Stepwise mutation of a minibinder against a Methanospirillum phosphatase-domain protein

A phenylalanine projecting from a helix is the most distinctive residue of this binding site, which otherwise mixes aliphatic side chains, charged groups and accessible backbone. The target is a tyrosine-specific protein phosphatase domain-containing protein from Methanospirillum, and the binder is a 92-residue minibinder. All structures and binding effects described here are computed estimates that have not been tested experimentally.

Target sequence: MPGRYESITEFDARILRLSIRHVVCLTPIKEVIDKSPDYYSSISTGKHPWLFHHFPISDYGVPDDRDTFLFLSELMAKSIFAGDAVLVHCGAGIGRTGTFAIVLVMALGMSRQDGAAAVRMADAEPEGMGQRVLIDWCADELRKKSEIEETCKSE

Starting binder sequence: RRRRRRRFFRIIAPSDDADDRYIQLRATLERDAGRGRYRVRYEIAARSSRGRRRRVRSYDFDDDEFAAYLASLSPDARRFWRRFLEEDEEER

The two are predicted to dock like this:
């Protein structure tokens, strides 16, 4: 999240240089306002060169709506397959970002175990039992969707 | 003769303490159609507070194993790999 070590202008320039089209913000809006008012102003005006996706999750928490969480992860995976890059952030800590990132790499075709190991290389990991259970649920849902499509022979 | 196709995936997971943390994935498919062999290779590049690290994870398959691998993926991932193979054949 820009503000402490990076201005919004520097953030936008870095986003463009890295070919990031999508920014996923897991930070509750009140925390964004408190910690990064310039970022809040940018997302409020919509005058930024990237697409903003807000899915607030409390620190150390899990989403109430797991279906929407998984859907957002799959939507980001689809965008990545189309050639875009995605930035994921939260406000503080490593749990919410790590949890979303693991689900995203599973949607891209890595196993849960390999995906978690890859995300941990960037010092991100689920925090607490709830986030680990969420990842397990997402993995099972991804497998169920794969089986349904295969059975129906849909293309 | 082996065919190689590269796809660059970028997933950036910055922390609020350092905006330079990231993970990048690069996935390639290597196909040896004459031998019925496939390799899906993930190159993982990450930056943490402790520096930059790279790791390679490869999944090697015969024809039946590759079909099972595709069946285990999300629908979008499965369609991606199938189209990737179809586009490779059409570029001949």
């Amino acid at each position: 999240m820009p503000g402490r070590y990076e201005s919004i202008t520097e953030f936008d320039a870095r986003i463009l240089r890295l070919s990031i089209r999508h920014v996923v913000c897991l930070t509750p809006i009140k925390e964004v306002i408190d910690k990064s008012p310039d970022y809040y102003s940018s997302i409020s005006t919509g005058k930024h060169p990237w697409l903003f996706h807000h899915f607030p999750i409390s620190d150390y928490g899990v989403p109430d709506d797991r279906d929407t969480f998984l859907f957002l992860s799959e939507l980001m995976a689809k965008s990545i397959f189309a050639g875009d890059a995605v930035l994921v952030h939260c406000g503080a800590g490593i749990g919410r970002t790590g949890t979303f990132a693991i689900v995203l790499v599973m949607a891209l075709g890595m196993s849960r175990q390999d995906g978690a190991a890859a995300v941990r290389m960037a010092d991100a990991e689920p925090e607490g039992m709830g986030q680990r259970v969420l990842i397990d649920w997402c993995a099972d849902e991804l497998r169920k969707k794969s089986e349904i499509e295969e059975t129906c022979k849909s293309e | 003769r082996r065919r190689r196709r590269r796809r660059f995936f970028r997933i950036i997971a910055p922390s609020d303490d350092a905006d330079d943390r990231y993970i990048q994935l690069r996935a390639t498919l290597e196909r040896d159609a004459g031998r019925g062999r496939y390799r899906v290779r993930y190159e993982i590049a990450a930056r943490s507070s402790r520096g930059r690290r790279r790791r390679v994870r490869s999944y090697d398959f015969d024809d039946d194993e590759f079909a099972a691998y595709l069946a285990s993926l999300s629908p979008d991932a499965r369609r991606f790999w199938r189209r990737f193979l179809e586009e490779d054949e059409e570029e001949r």

Initially, binder strand 1 pairs with target V86, strands 2 to 4 cover the target surface around M110, A118 and M121, and binder helix 2 rests on the phenylalanine, target F81. Each step mutates the baseline, meaning the best design so far, and is compared with it. All mutations are in the binder.

1. R57G+A77L alters R57 in strand 4, which forms a salt bridge with target D114, and A77 in helix 2, which lies against target F81. What the pair produces is much weaker predicted binding, and it is discarded. The variant cannot be placed reliably on the target. Glycine removes the charge and may loosen the strand, while leucine may crowd F81; either could be responsible.

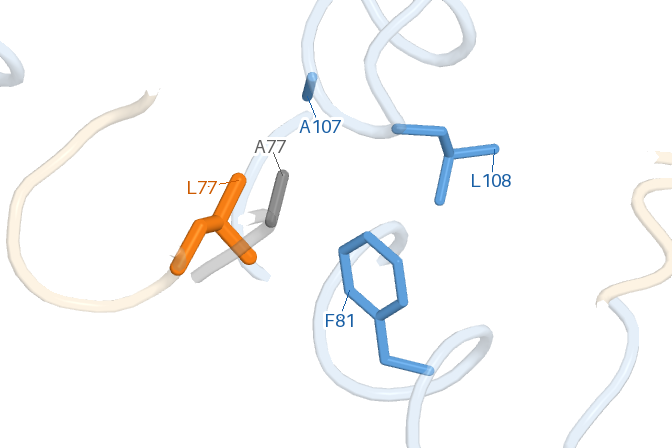
A77L overlaid on the earlier pose near target F81, A107 and L108, with the old side chain gray, the new one orange and target residues blue. These views use one predicted model apiece and draw its polar contacts as dashes; the description keeps to bonds found in a majority of the models.

2. F9H+Y59F changes F9 in strand 1, which grazes target I80, and Y59 in strand 4, which hydrogen-bonds to target D114. Per the model, binding falls relative to the baseline, which is retained. No dependable pose emerges. Loss of the tyrosine hydroxyl is a plausible cause, as is a polar histidine beside a nonpolar surface.

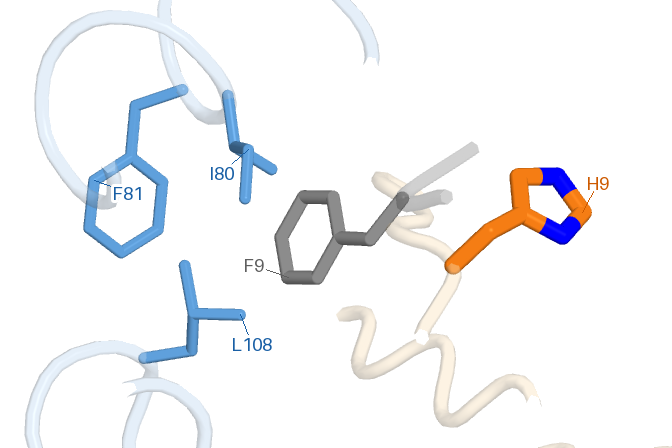
F9H overlaid on the earlier pose, with target I80, F81 and L108.

3. I44L+F80Y replaces I44 in strand 3, seated on target A118 and M121, and F80 in helix 2, which contacts target F81. The modeled variant seems to bind less strongly than the baseline and is dropped. Its placement is uncertain, so contacts cannot show whether the shifted branch or the added hydroxyl matters more.

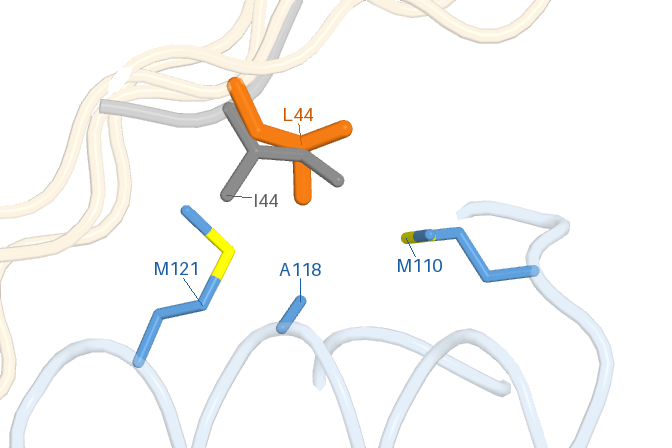
I44L beside target M110, A118 and M121.

4. Y69R replaces a helix 1 tyrosine that hydrogen-bonds to the backbone of target G109. On this prediction, the mutation would weaken binding, so tyrosine stays. The model finds no convincing arrangement of the complex. Arginine can donate hydrogen bonds, but a flexible, charged chain probably substitutes poorly for a hydroxyl positioned by a rigid ring.

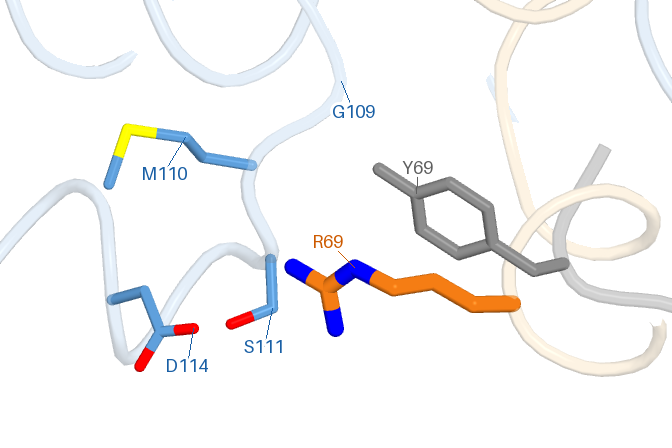
Y69R with target G109, M110, S111 and D114.

5. Y59W+R79Q changes Y59, the hydrogen-bond partner of target D114, and R79 in helix 2, which forms a salt bridge with target E149. The predicted result is weaker binding, and the baseline stands. W59 merely rests against D114, Q79 makes no lasting contact, and binder R53 loses its bond to the backbone of target M121. These lost polar interactions may together explain the decline.

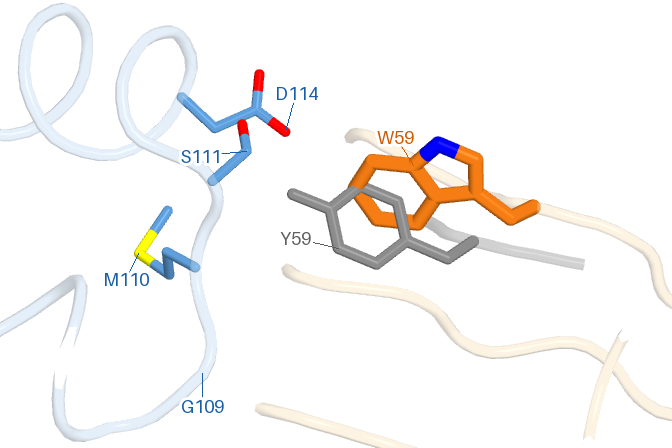
Y59W near target M110, S111 and D114.

6. P75G+R78H alters helix 2, where P75 lies against target K145 and E149, and R78 forms salt bridges with target E149 and E150. Modeled binding moves downward, and neither mutation is kept. G75 makes a backbone hydrogen bond to E149, while H78 only brushes target K153. Binder D16 gains a salt bridge with target R4, but binder R53 leaves target M121. Trading rigid proline for glycine may cost both packing and helix stability, although its effect is not isolated.

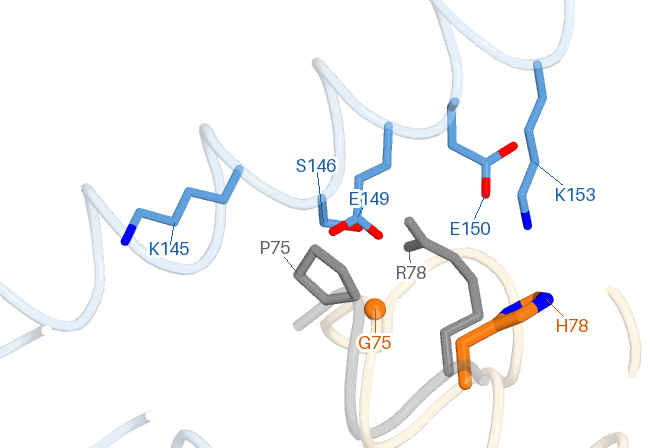
P75G+R78H with target K145, E149, E150 and K153.

7. R53H+A77R replaces R53 in strand 4, which touches target M121 and bonds to its backbone, and A77, next to target F81. In the model, the variant appears to bind less strongly than the baseline and is set aside. No trustworthy pose is obtained. As in step 1, a large residue at binder position 77 may not fit, but both steps include another mutation.

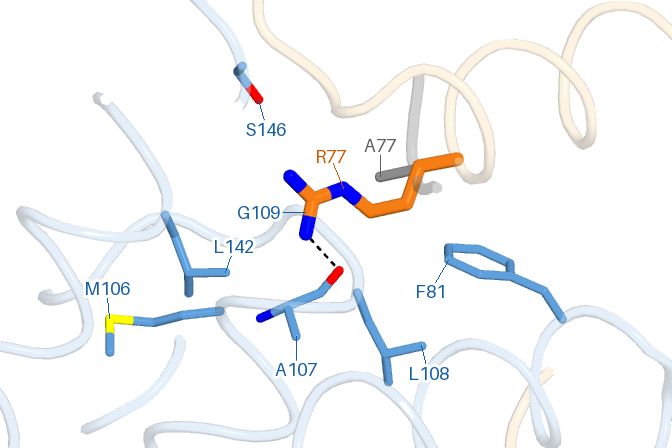
A77R among target F81, A107, L108 and L142.

8. S15A+L73V changes loop residue S15, which has no persistent target contact, and L73 in helix 1, which touches target G109 and bonds through its backbone to target S146. On this prediction, the pair would strengthen binding, and it enters the baseline. Contacts at both positions are unchanged. Binder S74 now settles against target A107 and binder R78 against target E150, although binder D76 approaches the like-charged target E74. A subtle reseating of the helices may underlie the gain.

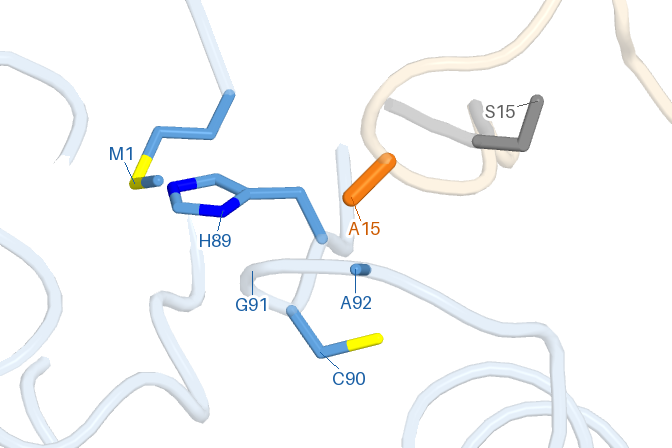
S15A near target M1, H89, C90 and G91.

9. I23H+S74A replaces I23 in strand 2, which contacts target V119 and A122, and loop residue S74, which touches target A107 and bonds to its backbone. What this produces is essentially unaltered predicted binding, so the baseline is kept. H23 retains only A122, A74 lies against target A107 and L142, and binder P75 loses contact with target E149. New nonpolar contact may offset the losses.

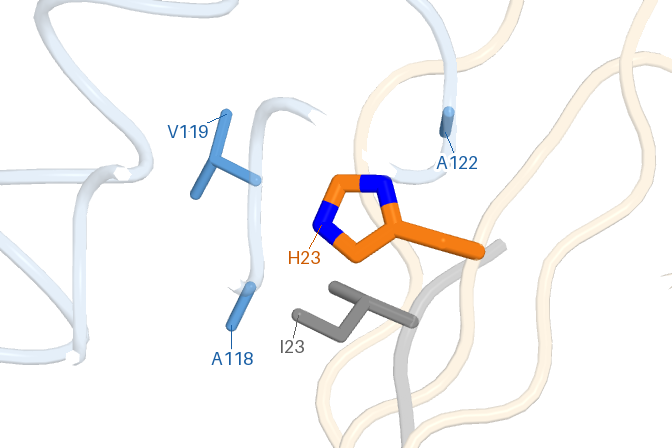
I23H facing target A118, V119 and A122.

10. P14L+D76A changes P14 in strand 1, in marginal contact with target V88, and D76 in helix 2, which lies against target K78 and F81 and close to target E74. Per the model, binding rises, and both mutations are carried forward. L14 forms a backbone hydrogen bond with V88, A76 keeps the F81 contact, and binder R21 gains bonds to the backbone of target A92, G93 and A122. Leucine supplies the amide hydrogen that proline lacks, probably extending the strand pairing, while alanine removes a likely repulsion. Their shares cannot be separated.

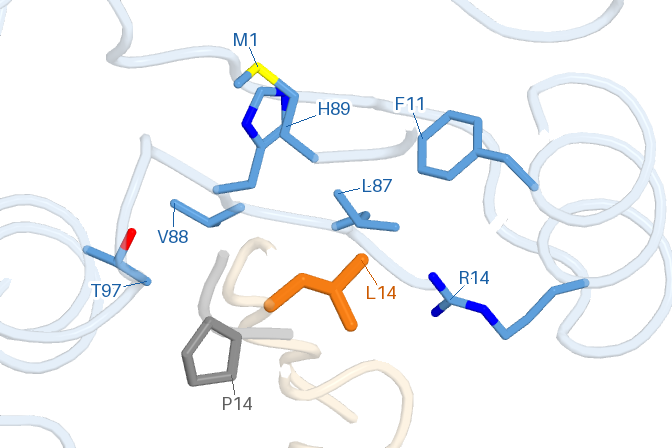
P14L with target R14, L87, V88 and H89.

11. Y69K+V73P alters helix 1, where Y69 bonds to the backbone of target G109 and the V73 backbone bonds to target S146. The variant seems, by computation, to bind far less strongly than the baseline and is rejected. Its position on the target is unresolved. Lysine may fail to replace tyrosine much as arginine does in step 4, and proline may also distort the helix.

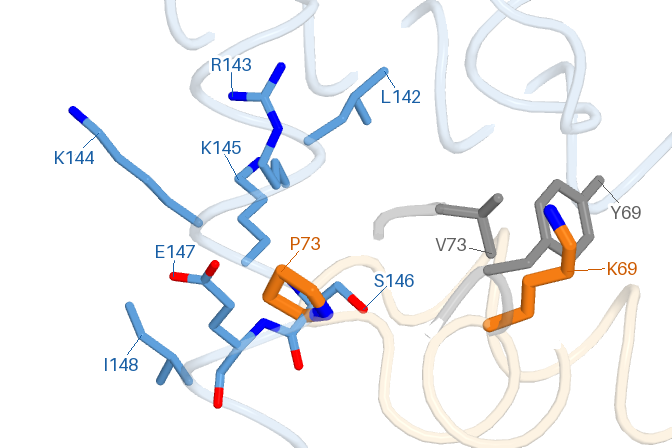
Y69K+V73P overlaid on the earlier pose, with target L142 through I148.

12. D17S+R55K replaces loop residue D17, which touches target Y5, and R55 in strand 4, which lies along target M121. On this prediction, binding would be about the same, and the baseline is unchanged. S17 only skims target M1 and Y5, while K55 preserves the M121 contact. The aliphatic stem of either basic residue apparently suffices, and the Y5 contact may contribute little.

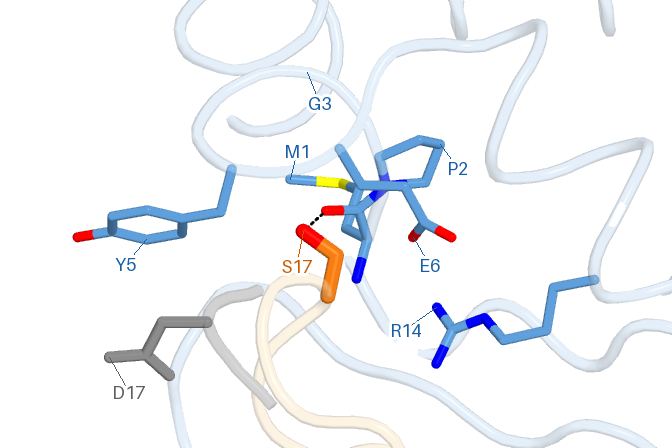
D17S near target M1, Y5 and R14, with the old binder overlaid on the new pose.

13. A27H introduces a ring at a strand 2 position with no stable target contact. The mutation yields much weaker predicted binding and is not kept. H27 reaches target F81, and binder R10, L14 and I44 gain contacts with target L18, F11 and M110, respectively. However, binder Y42 loses its hydrogen bond to the backbone of target L108. The contacts alone do not explain so large a drop; a bulky polar ring may disturb the packing nearby.

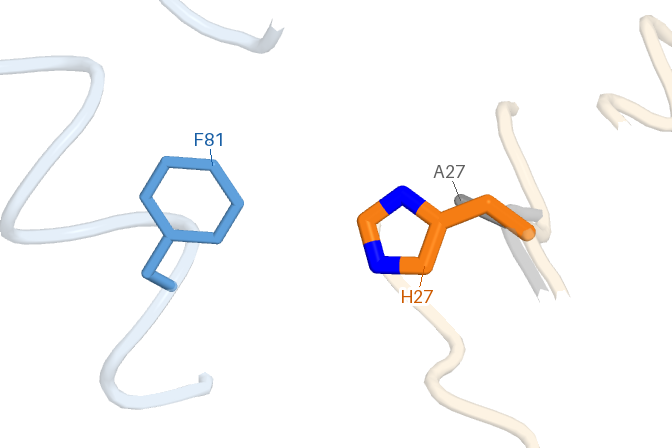
A27H beside target F81.

14. R21M+A71L replaces loop residue R21, which bonds to the backbone of target A92, G93, A122 and D123, and A71 in helix 1, whose backbone bonds to target S146. Computed binding declines relative to the baseline, which stays. M21 makes only glancing contact with target A122 through A124, L71 meets target E150, and binder Y42 no longer lies against target G109. Methionine cannot reproduce the guanidinium hydrogen bonds, a likely cause, though leucine may contribute.

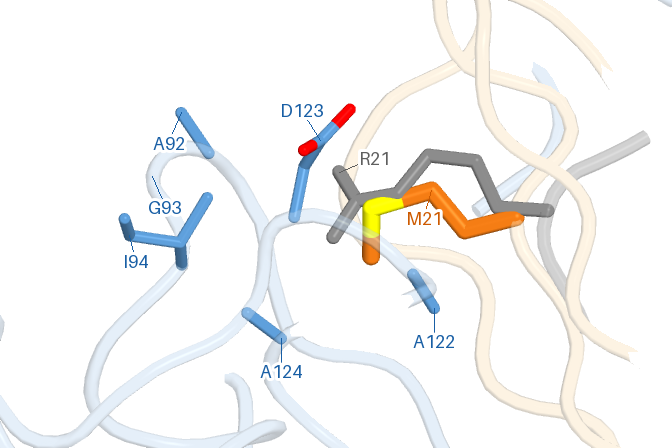
R21M with target A92, G93, A122 and D123.

15. R78S shortens a helix 2 arginine that hydrogen-bonds to target S146 and forms salt bridges with target E149 and E150. The modeled variant appears to bind more strongly and becomes the baseline. S78 scarcely reaches S146, and binder V73 loses its bond to that residue. In exchange, binder A71 makes a backbone bond with target E147, binder S72 contacts target R143, and binder Y59 bonds to the backbone of target S111. Removing the long side chain may let this target helix settle more favorably against binder helix 1.

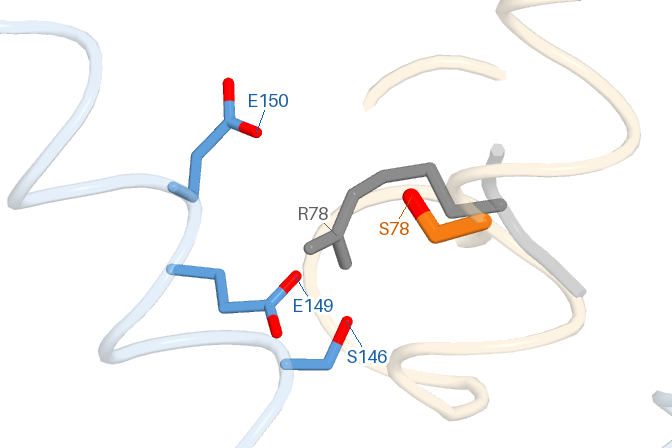
R78S opposite target S146, E149 and E150.

16. A13L+I44V changes A13 in strand 1, which lightly touches target V88 and T97, and I44, which now contacts target M110, A118 and M121. On this prediction, the pair would make little difference to binding, and it is not adopted. L13 rests on T97, while V44 gives up M110. Binder I11 and L14 lose contact with target V105 and R14, respectively. Packing gained and lost may roughly cancel.

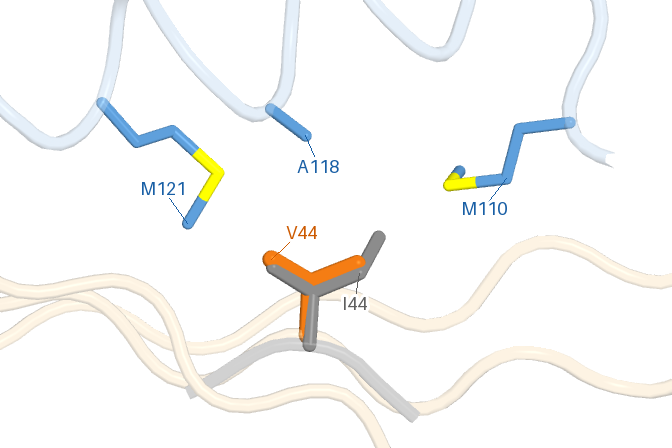
I44V against target M110, A118 and M121.

17. A27H+A45K replaces alanines in strands 2 and 3, neither in regular contact with the target. What the pair produces is weaker predicted binding, leaving the baseline in place. H27 only grazes target F81 and L108, and K45 finds no consistent partner. Binder L25, R50 and V73 gain contacts, but binder I11 leaves target L104 and V105, and binder I12 loses its backbone pairing with target V86. Given step 13, histidine is the likelier cause, again perhaps by displacing neighboring contacts.

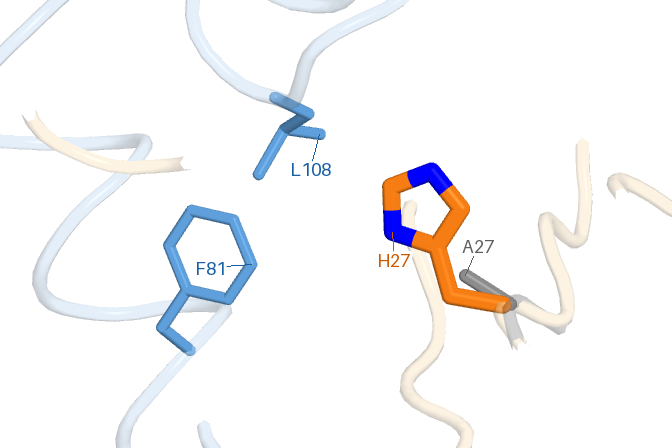
A27H near target F81 and L108.

The best design overall is the baseline from step 15, which carries P14L+S15A+L73V+D76A+R78S. It is predicted to bind far better than the starting design, and its interface is modeled with confidence.

Final binder sequence: RRRRRRRFFRIIALADDADDRYIQLRATLERDAGRGRYRVRYEIAARSSRGRRRRVRSYDFDDDEFAAYLASVSPAASRFWRRFLEEDEEER

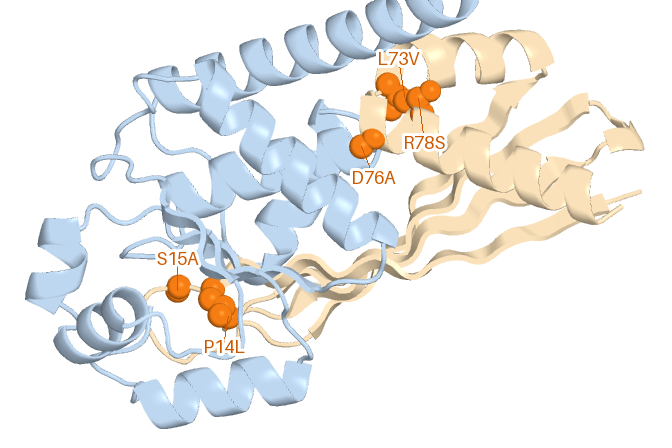
The final complex, with the target pale blue, the binder pale orange and side chains that differ from the start as orange spheres.

The predictions favor a binder that hydrogen-bonds extensively to this target's backbone. Binder I12 and L14 pair with the target strand at V86 and V88, so position 14 appears to need a backbone amide hydrogen. Binder R21 reaches the target loops around G93 and D123, and binder Y42 and Y69 engage the loop at target G109. Target D114 is well served by binder R57 and the hydroxyl of binder Y59, although the evidence comes from paired mutations.

Nonpolar packing completes the modeled interface. Aliphatic side chains at binder positions 11, 23, 25 and 44 cover target V105, M110, A118, V119 and M121, while binder F9, F80 and the small A76 and A77 surround target F81. At binder position 78, serine is favored over arginine despite the lost salt bridges.

The predictions argue most directly against histidine at binder position 27 and a basic residue in place of binder Y69. More tentatively, they disfavor bulk at binder position 77, proline at 14 or 73, glycine at 57 or 75, and an acidic side chain at 76 near target E74.